# Designing a minibinder for an archaeal 5'-deoxynucleotidase

Target, a 5'-deoxynucleotidase from Archaea: MTNSNLRDLVKFFETTGRLKRTPRSGWVEVGIQKPESVADHTFRTSVLCMICSDLEDLDELKLLRMALVHDLPEAILGDLTPSRKTIGSKEEENVAMNQILSLLPKEQREKCMTDWNEYQEGKTREAKAVRQLEKLEMALQAKEYEEAGLTRQSLKRFIESADKAVVWPQLRILLSYILEERQQ

Starting binder, 66 residues: MTLRERQLVETHQNITRIRELSAELGVPPAETARRVDRVRAPLGRGDVDRALVAAEFLVRLLRAKQ

The predicted pose of the binder on its target:
Amino acid sequence: MTNSNLRDLVKFFETTGRLKRTPRSGWVEVGIQKPESVADHTFRTSVLCMICSDLEDLDELKLLRMALVHDLPEAILGDLTPSRKTIGSKEEENVAMNQILSLLPKEQREKCMTDWNEYQEGKTREAKAVRQLEKLEMALQAKEYEEAGLTRQSLKRFIESADKAVVWPQLRILLSYILEERQQ
Amino acid sequence: MTLRERQLVETHQNITRIRELSAELGVPPAETARRVDRVRAPLGRGDVDRALVAAEFLVRLLRAKQ
């Protein structure tokens, strides 16, 4: 590891730190005043991945790695809600991710790019699990905002998005408990 | 001029560049507006560093397409 490589690593760590200051735009759009950051979402999604990996005999490390990297392009682009997507959004994400990962040494850059591409393609069992768990995390966050009385606007669209995306039986059970408590 | 003030000036200059490059490339005005909004959102919450990063990225992306 050369001194220039270590300087680039610091820049990479600073880049990931921008996620701590990037609000989840979906919550902003519905009037949540102090919305969680993308980093907050990533942390809890990673906790869900760690704990739920055994439900379907999944590769825990793969889940954790995909969860940690899946929103890195938002350090540059900001959180893109479906309403703000453009035709060019996928290209922008790919270019942003390549720029971010170029700060890493080759071995780590290739590992992170592989994990992110697997997540983006959504075809492996692990990628499908992470996608469902991030939606389940979003539903849990919506429930917590409602219970705290932090918005008067409906959060129904977030619940509906999770209801469509979460299909594995054990994850459906978790979602059902989230929704049951939400109505209390 | 402080670092923050220089970043703010550069960010606004880059917004102008984004609009000019987008017009030259034929980017639909609605898409240009959405991209500029992604730069302005962090400005509105005082995160000038974040706004500059977004603006520089968009300028580089658009220049690569010239």
């Amino acid at each position: 590891m050369t001194n220039s490589n270590l300087r680039d690593l610091v820049k990479f760590f600073e880049t990931t730190g921008r996620l701590k200051r990037t609000p989840r735009s979906g919550w902003v759009e519905v009037g949540i005043q102090k919305p969680e950051s993308v980093a907050d979402h990533t942390f809890r999604t990673s906790v869900l991945c760690m704990i739920c990996s055994d439900l379907e005999d999944l590769d825990e490390l793969k889940l954790l790695r995909m969860a940690l990297v899946h929103d890195l392009p938002e350090a540059i682009l900001g959180d893109l809600t479906p309403s703000r997507k453009t035709i060019g959004s996928k290209e922008e994400e790919n270019v942003a991710m390549n720029q971010i990962l170029s700060l890493l040494p080759k071995e780590q850059r290739e590992k992170c790019m592989t994990d992110w591409n697997e997540y983006q393609e959504g075809k492996t069992r692990e990628a499908k699990a992470v996608r469902q768990l991030e939606k389940l995390e979003m539903a849990l966050q919506a429930k917590e905002y409602e219970e705290a009385g932090l918005t008067r606007q409906s959060l129904k669209r977030f619940i509906e998005s999770a209801d469509k995306a979460v299909v594995w039986p054990q994850l459906r059970i978790l979602l059902s408990y989230i929704l049951e408590e939400r109505q209390q | 001029m402080t670092l923050r003030e220089r970043q703010l000036v550069e960010t606004h200059q880059n917004i102008t560049r984004i609009r000019e490059l987008s017009a030259e490339l034929g980017v639909p005005p609605a898409e240009t507006a959405r991209r500029v909004d992604r730069v302005r959102a962090p400005l509105g919450r005082g995160d000038v560093d974040r706004a500059l990063v977004a603006a520089e990225f968009l300028v580089r992306l658009l220049r690569a397409k010239q």

## The site

The site includes the target's nonpolar I76, L77, L80, V95 and A96, its basic R18, R21 and R84, and its acidic E91 and E92. The binder faces it with helix 2, helix 3 and the loop between them.

All structures and binding effects described here are computed, not measured. Each round makes substitutions in the baseline, the best design so far, and is compared with it.

## Target E92 and the surface around I76

In round 1, R38E is predicted to be harmful. Binder R38, on helix 2, lies against target L80 and forms a salt bridge with E92. With glutamate there, no reliable binding pose emerges, plausibly because two negative charges would meet. The baseline stands.

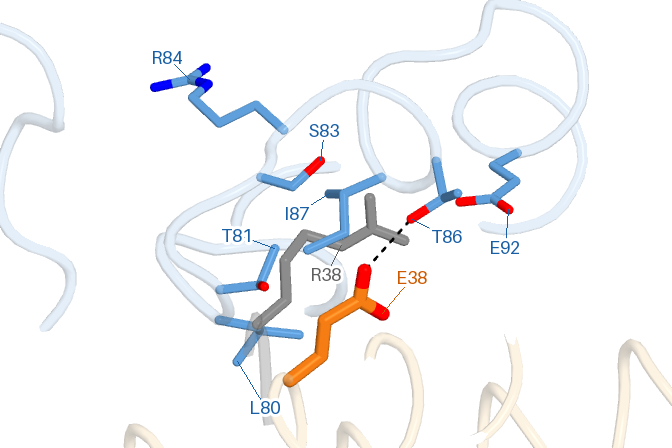
R38E near target L80, R84, T86 and E92, with the old side chain gray, the new one orange and target residues blue. Each close-up shows one of several predicted models, with close polar atoms joined by dashes; the discussion ignores those that don't recur across predictions.

Round 2, D37L+F57Y+K65M, is predicted to be very harmful and is dropped. Binder D37 has no stable contact, F57 on helix 3 covers target I76, L77, E92, V95 and A96, and K65 pairs with target E91. The variant cannot be placed with confidence. A buried tyrosine hydroxyl or the missing salt bridge could be responsible, but the changes cannot be separated.

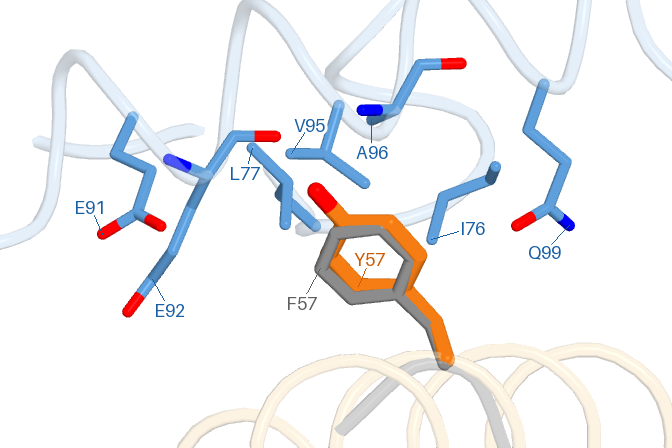
F57Y, overlaid on the earlier design's pose, with target I76, L77, E92, V95 and A96.

R50H, in round 3, is predicted to be very helpful and enters the baseline. On helix 3, arginine touches target R18 and I76 and hydrogen-bonds to the backbone of E74, A75 and I76. Histidine keeps all but the E74 bond and adds packing against target T22 and A75. A compact, mostly neutral ring probably fits better beside the positive target R18.

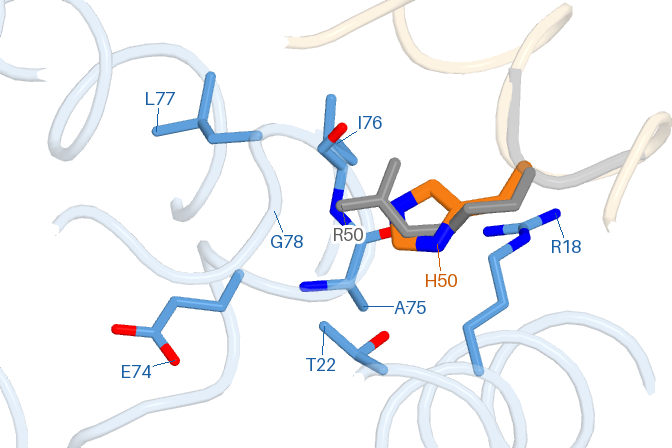
R50H among target R18, T22, E74, A75 and I76.

Round 4 brings V53M, which is predicted to be harmful. Both side chains rest on target R18 and I76 from helix 3, so the contacts do not explain the difference. Valine stays.

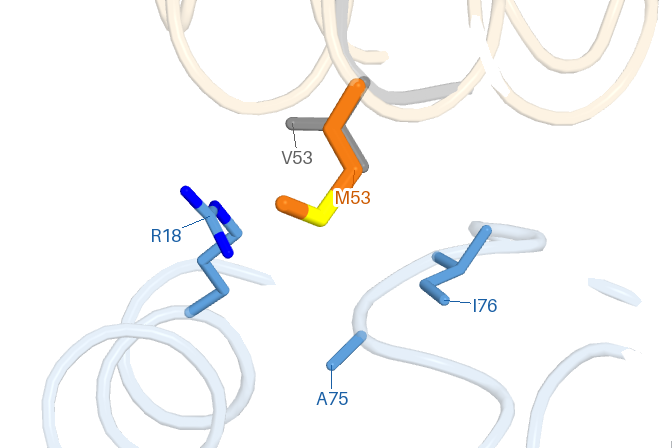
V53M beside target R18, A75 and I76.

The prediction for F57V in round 5 is that it is very harmful. Valine still reaches target I76, V95 and A96 but loses L77 and E92. Elsewhere, binder L61 picks up target E91, while binder D49 loses its salt bridge to target R21. Valine seems too small to cover this broad patch, and F57 is kept.

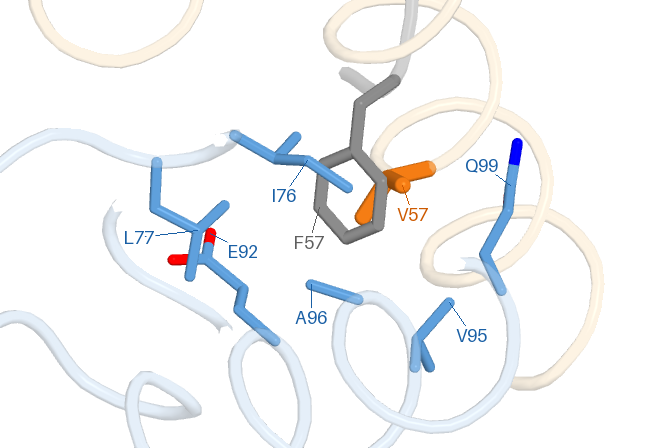
F57V facing target I76, L77, E92, V95 and A96.

## The flanks at target R21, R84 and T86

Round 6 combines R45W+D47V+H50D and is predicted to be very harmful. In the baseline, binder R45 at the end of helix 2 bonds to the backbone of target R21 and touches P23, while D47 in the loop pairs with R21. The variant removes both side chains, puts an acid near the backbone carbonyls of target A75 and I76, and finds no dependable pose. Any of these could contribute, and none is kept.

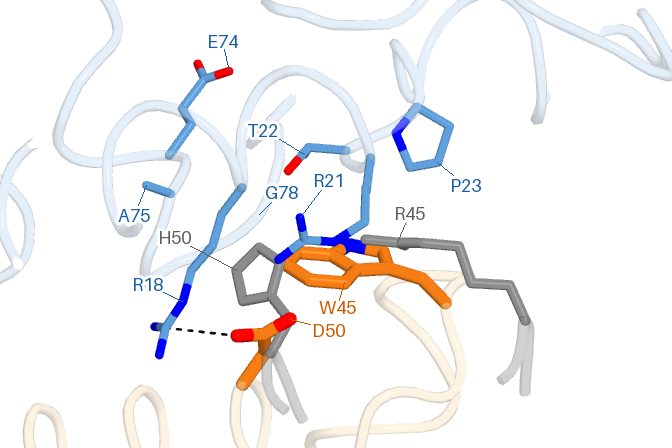
H50D and R45W near target R18, R21, T22, P23 and A75.

A41V, in round 7, is predicted to be harmless, with no gain. Alanine and valine alike only graze target R84 from helix 2, so the baseline keeps alanine.

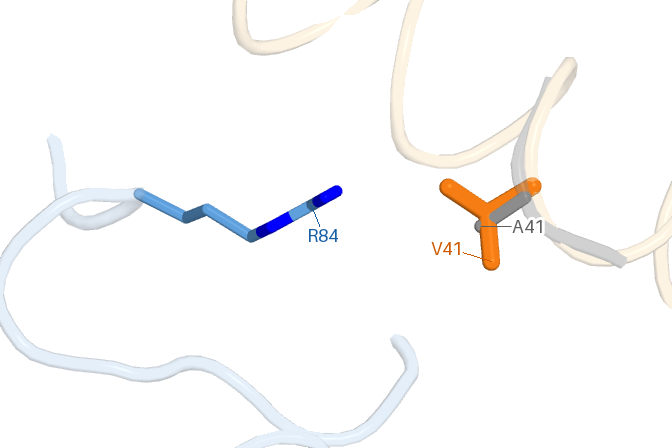
A41V next to target R84.

In round 8, R38W+H50Q is predicted to be very harmful and is discarded. Binder W38 gives up the salt bridge but touches target L77, L80, T86 and E92 and bonds to the R84 backbone. Binder Q50 retains histidine's backbone hydrogen bonds but none of its packing, and F57 loses target E92. Either the missing histidine ring or tryptophan's bulk may be the cause. Extra contacts at one position do not guarantee a better design.

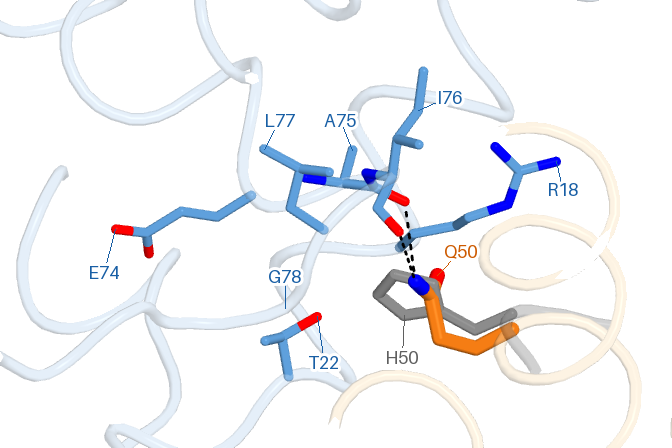
H50Q among target R18, T22, A75 and I76.

E31L is predicted to make no real difference in round 9. Binder E31, on helix 2, touches target T86, whereas leucine makes no lasting contact. That contact appears to matter little, and the baseline is unchanged.

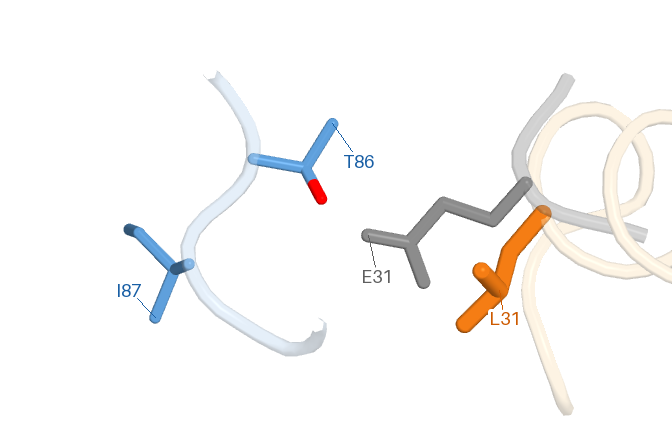
E31L near target T86 and I87.

## Target L77 and the helix carrying E91 to V95

Round 10 makes A54L, which is predicted to be helpful and joins the baseline. Alanine on helix 3 only brushes target I76. Leucine reaches target L77, and binder L61 regains a contact with V95 that it lost in round 3. The larger side chain probably uses space that alanine leaves empty.

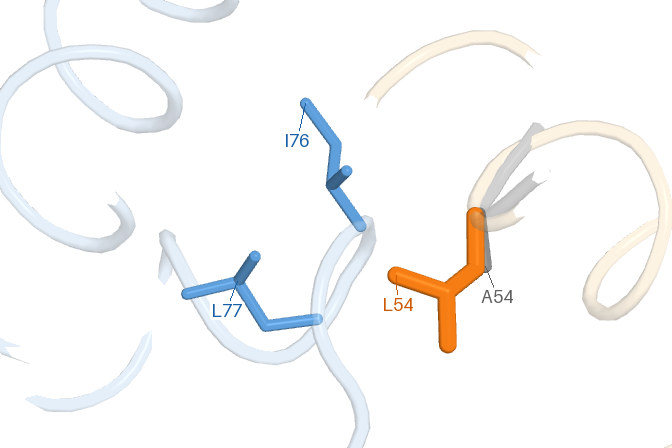
A54L beside target I76 and L77.

R38M+L58F+L61F, in round 11, is predicted to be helpful, and all three carry forward. Binder M38 keeps target L80 and adds L77, while binder R34 takes over the salt bridge to E92. On helix 3, F58 packs against target L77 and E92, where leucine hardly reached E92, and F61 touches the same E91, E92 and V95 as before. Binder L54 gains target I76, though R45 loses its bond and D47 its salt bridge to target R21, and H50 loses T22. Fuller nonpolar cover of target L77 may outweigh those losses, but no single substitution can be credited.

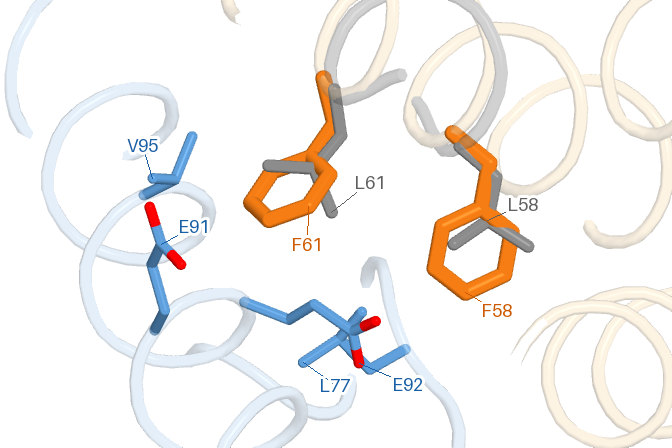
L61F and L58F against target L77, E91, E92 and V95.

Round 12 reverses one of these with F61L, a change predicted to be harmless. Leucine holds only target V95, binder F58 slips off target L77, and binder R34 gains T86. The previous gain therefore seems not to depend on F61, although the baseline retains it.

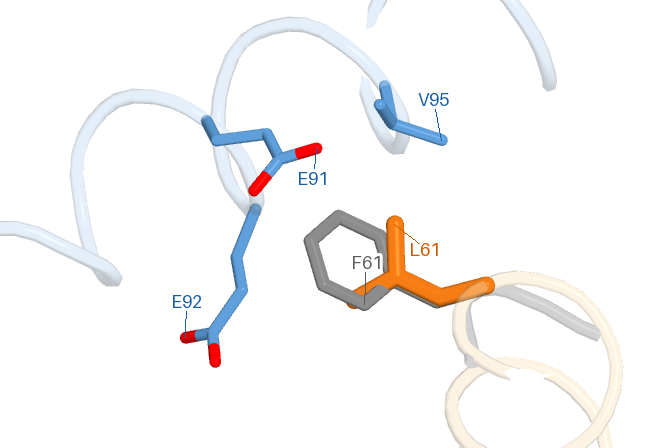
F61L opposite target E91, E92 and V95.

For round 13, F58S is predicted to be harmful. Serine loses target L77 and E92. Binder M38 also loses L77, L54 loses I76, and R34 loses its salt bridge, even as R45 and D47 recover their links to target R21. The ring appears to support the packing around it, and F58 stays.

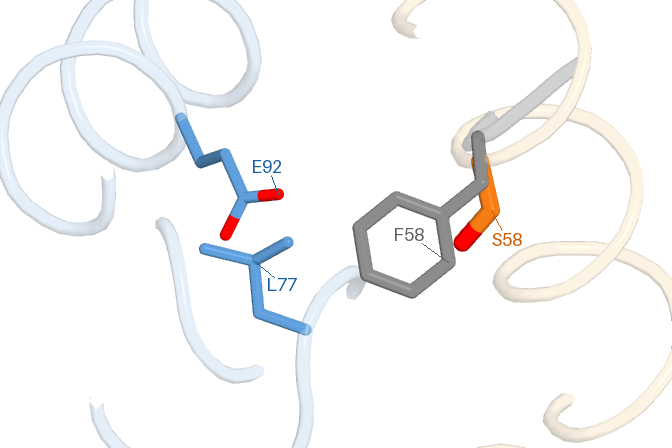
F58S near target L77 and E92.

## The target's L80 to T86 stretch and the I76 backbone

In round 14, E31D is predicted to be neutral. Binder E31 now hydrogen-bonds to target T86 as well as touching it, and the shorter aspartate does neither. Binder D47 regains its salt bridge to target R21. As with leucine, losing T86 here seems to cost little, and E31 remains.

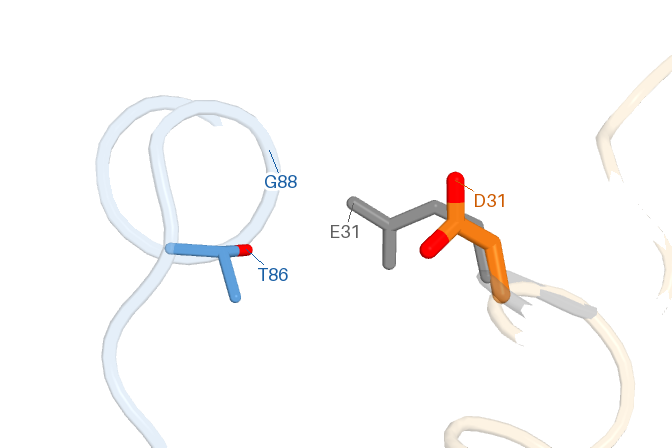
E31D near target T86 and G88.

D37W+L54T, in round 15, is predicted to be helpful and becomes the baseline. On helix 2, tryptophan lies against target L80 and R84, where aspartate had no regular partner. Binder T54 trades leucine's packing on target I76 and L77 for a hydrogen bond to the I76 backbone. Binder R34 also gains target T86, and R45 bonds to the R21 backbone again. The new ring, the new hydrogen bond or both could account for the gain.

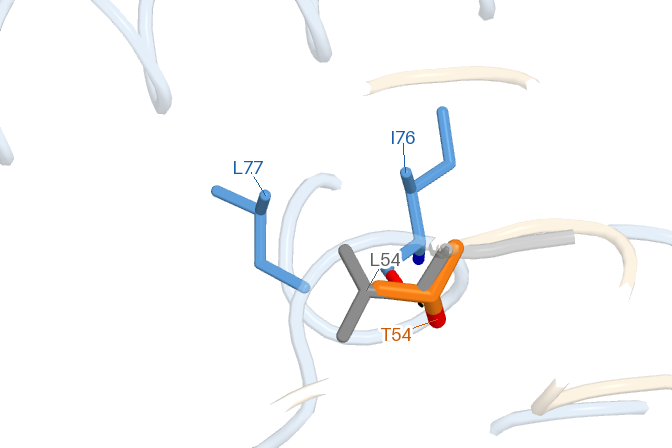
L54T beside target I76 and L77.

Round 16, E31R+D47S, is predicted to be very harmful and is not kept. Binder E31 contacts target T86 but sits near the like-charged E92, and D47 pairs with target R21. The variant has no convincing pose. Since position 31 tolerates leucine and aspartate, suspicion falls on the loss of D47, but arginine might also repel binder R34 and R35.

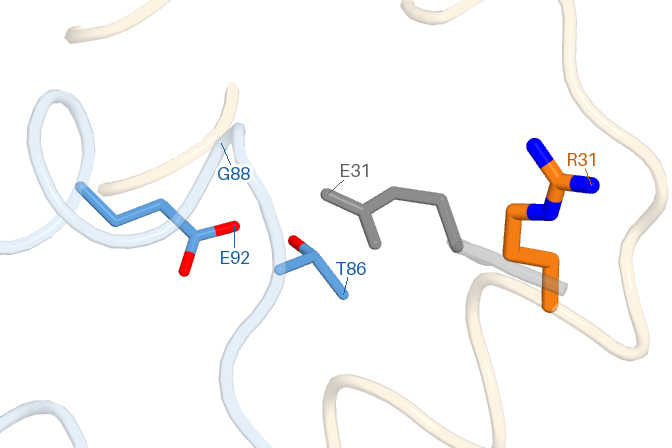
E31R, overlaid on the earlier design's pose, with target T86, G88 and E92.

## The complex

The best design is the one from round 15, carrying D37W+R38M+R50H+A54T+L58F+L61F. It is predicted to be a large improvement on the start, and its interface is modelled with confidence.

Final binder: MTLRERQLVETHQNITRIRELSAELGVPPAETARRVWMVRAPLGRGDVDHALVTAEFFVRFLRAKQ

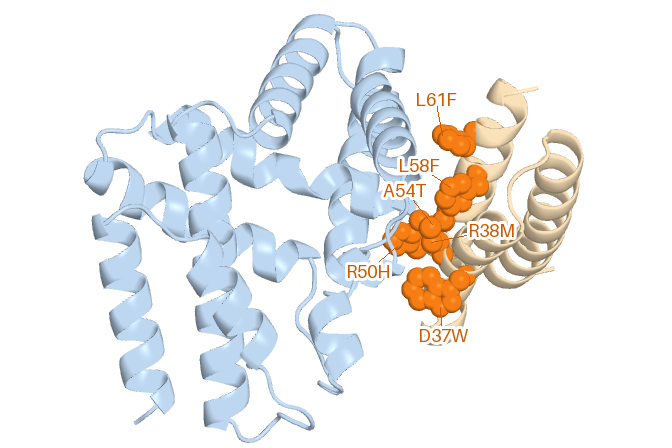
The whole final complex, with the target pale blue, the binder pale orange and the side chains that differ from the start as orange spheres.

## What the target wants

The predictions favor a binder that covers target I76, L77 and V95 from helix 3, with phenylalanine at 57 and 58 and valine at 53. At 50 they favor histidine, which both packs near target R18 and bonds to the A75 and I76 backbone. Position 54 does better with leucine than alanine, and threonine works there alongside W37. On helix 2, W37 and M38 cover target L80, though each is supported only in combination.

Around this center, the favored design matches charges: binder D47 and D49 face target R21 and R18, binder R34 and R35 face E92, and binder K65 faces E91. Binder positions 31, 41 and 61 tolerate the single substitutions tried.

The predictions argue against an acid at 38, methionine at 53, and small side chains at 57 or 58. Combinations that replace H50 or D47, or that include tyrosine at 57, also fare badly, although the blame there cannot be assigned to one substitution.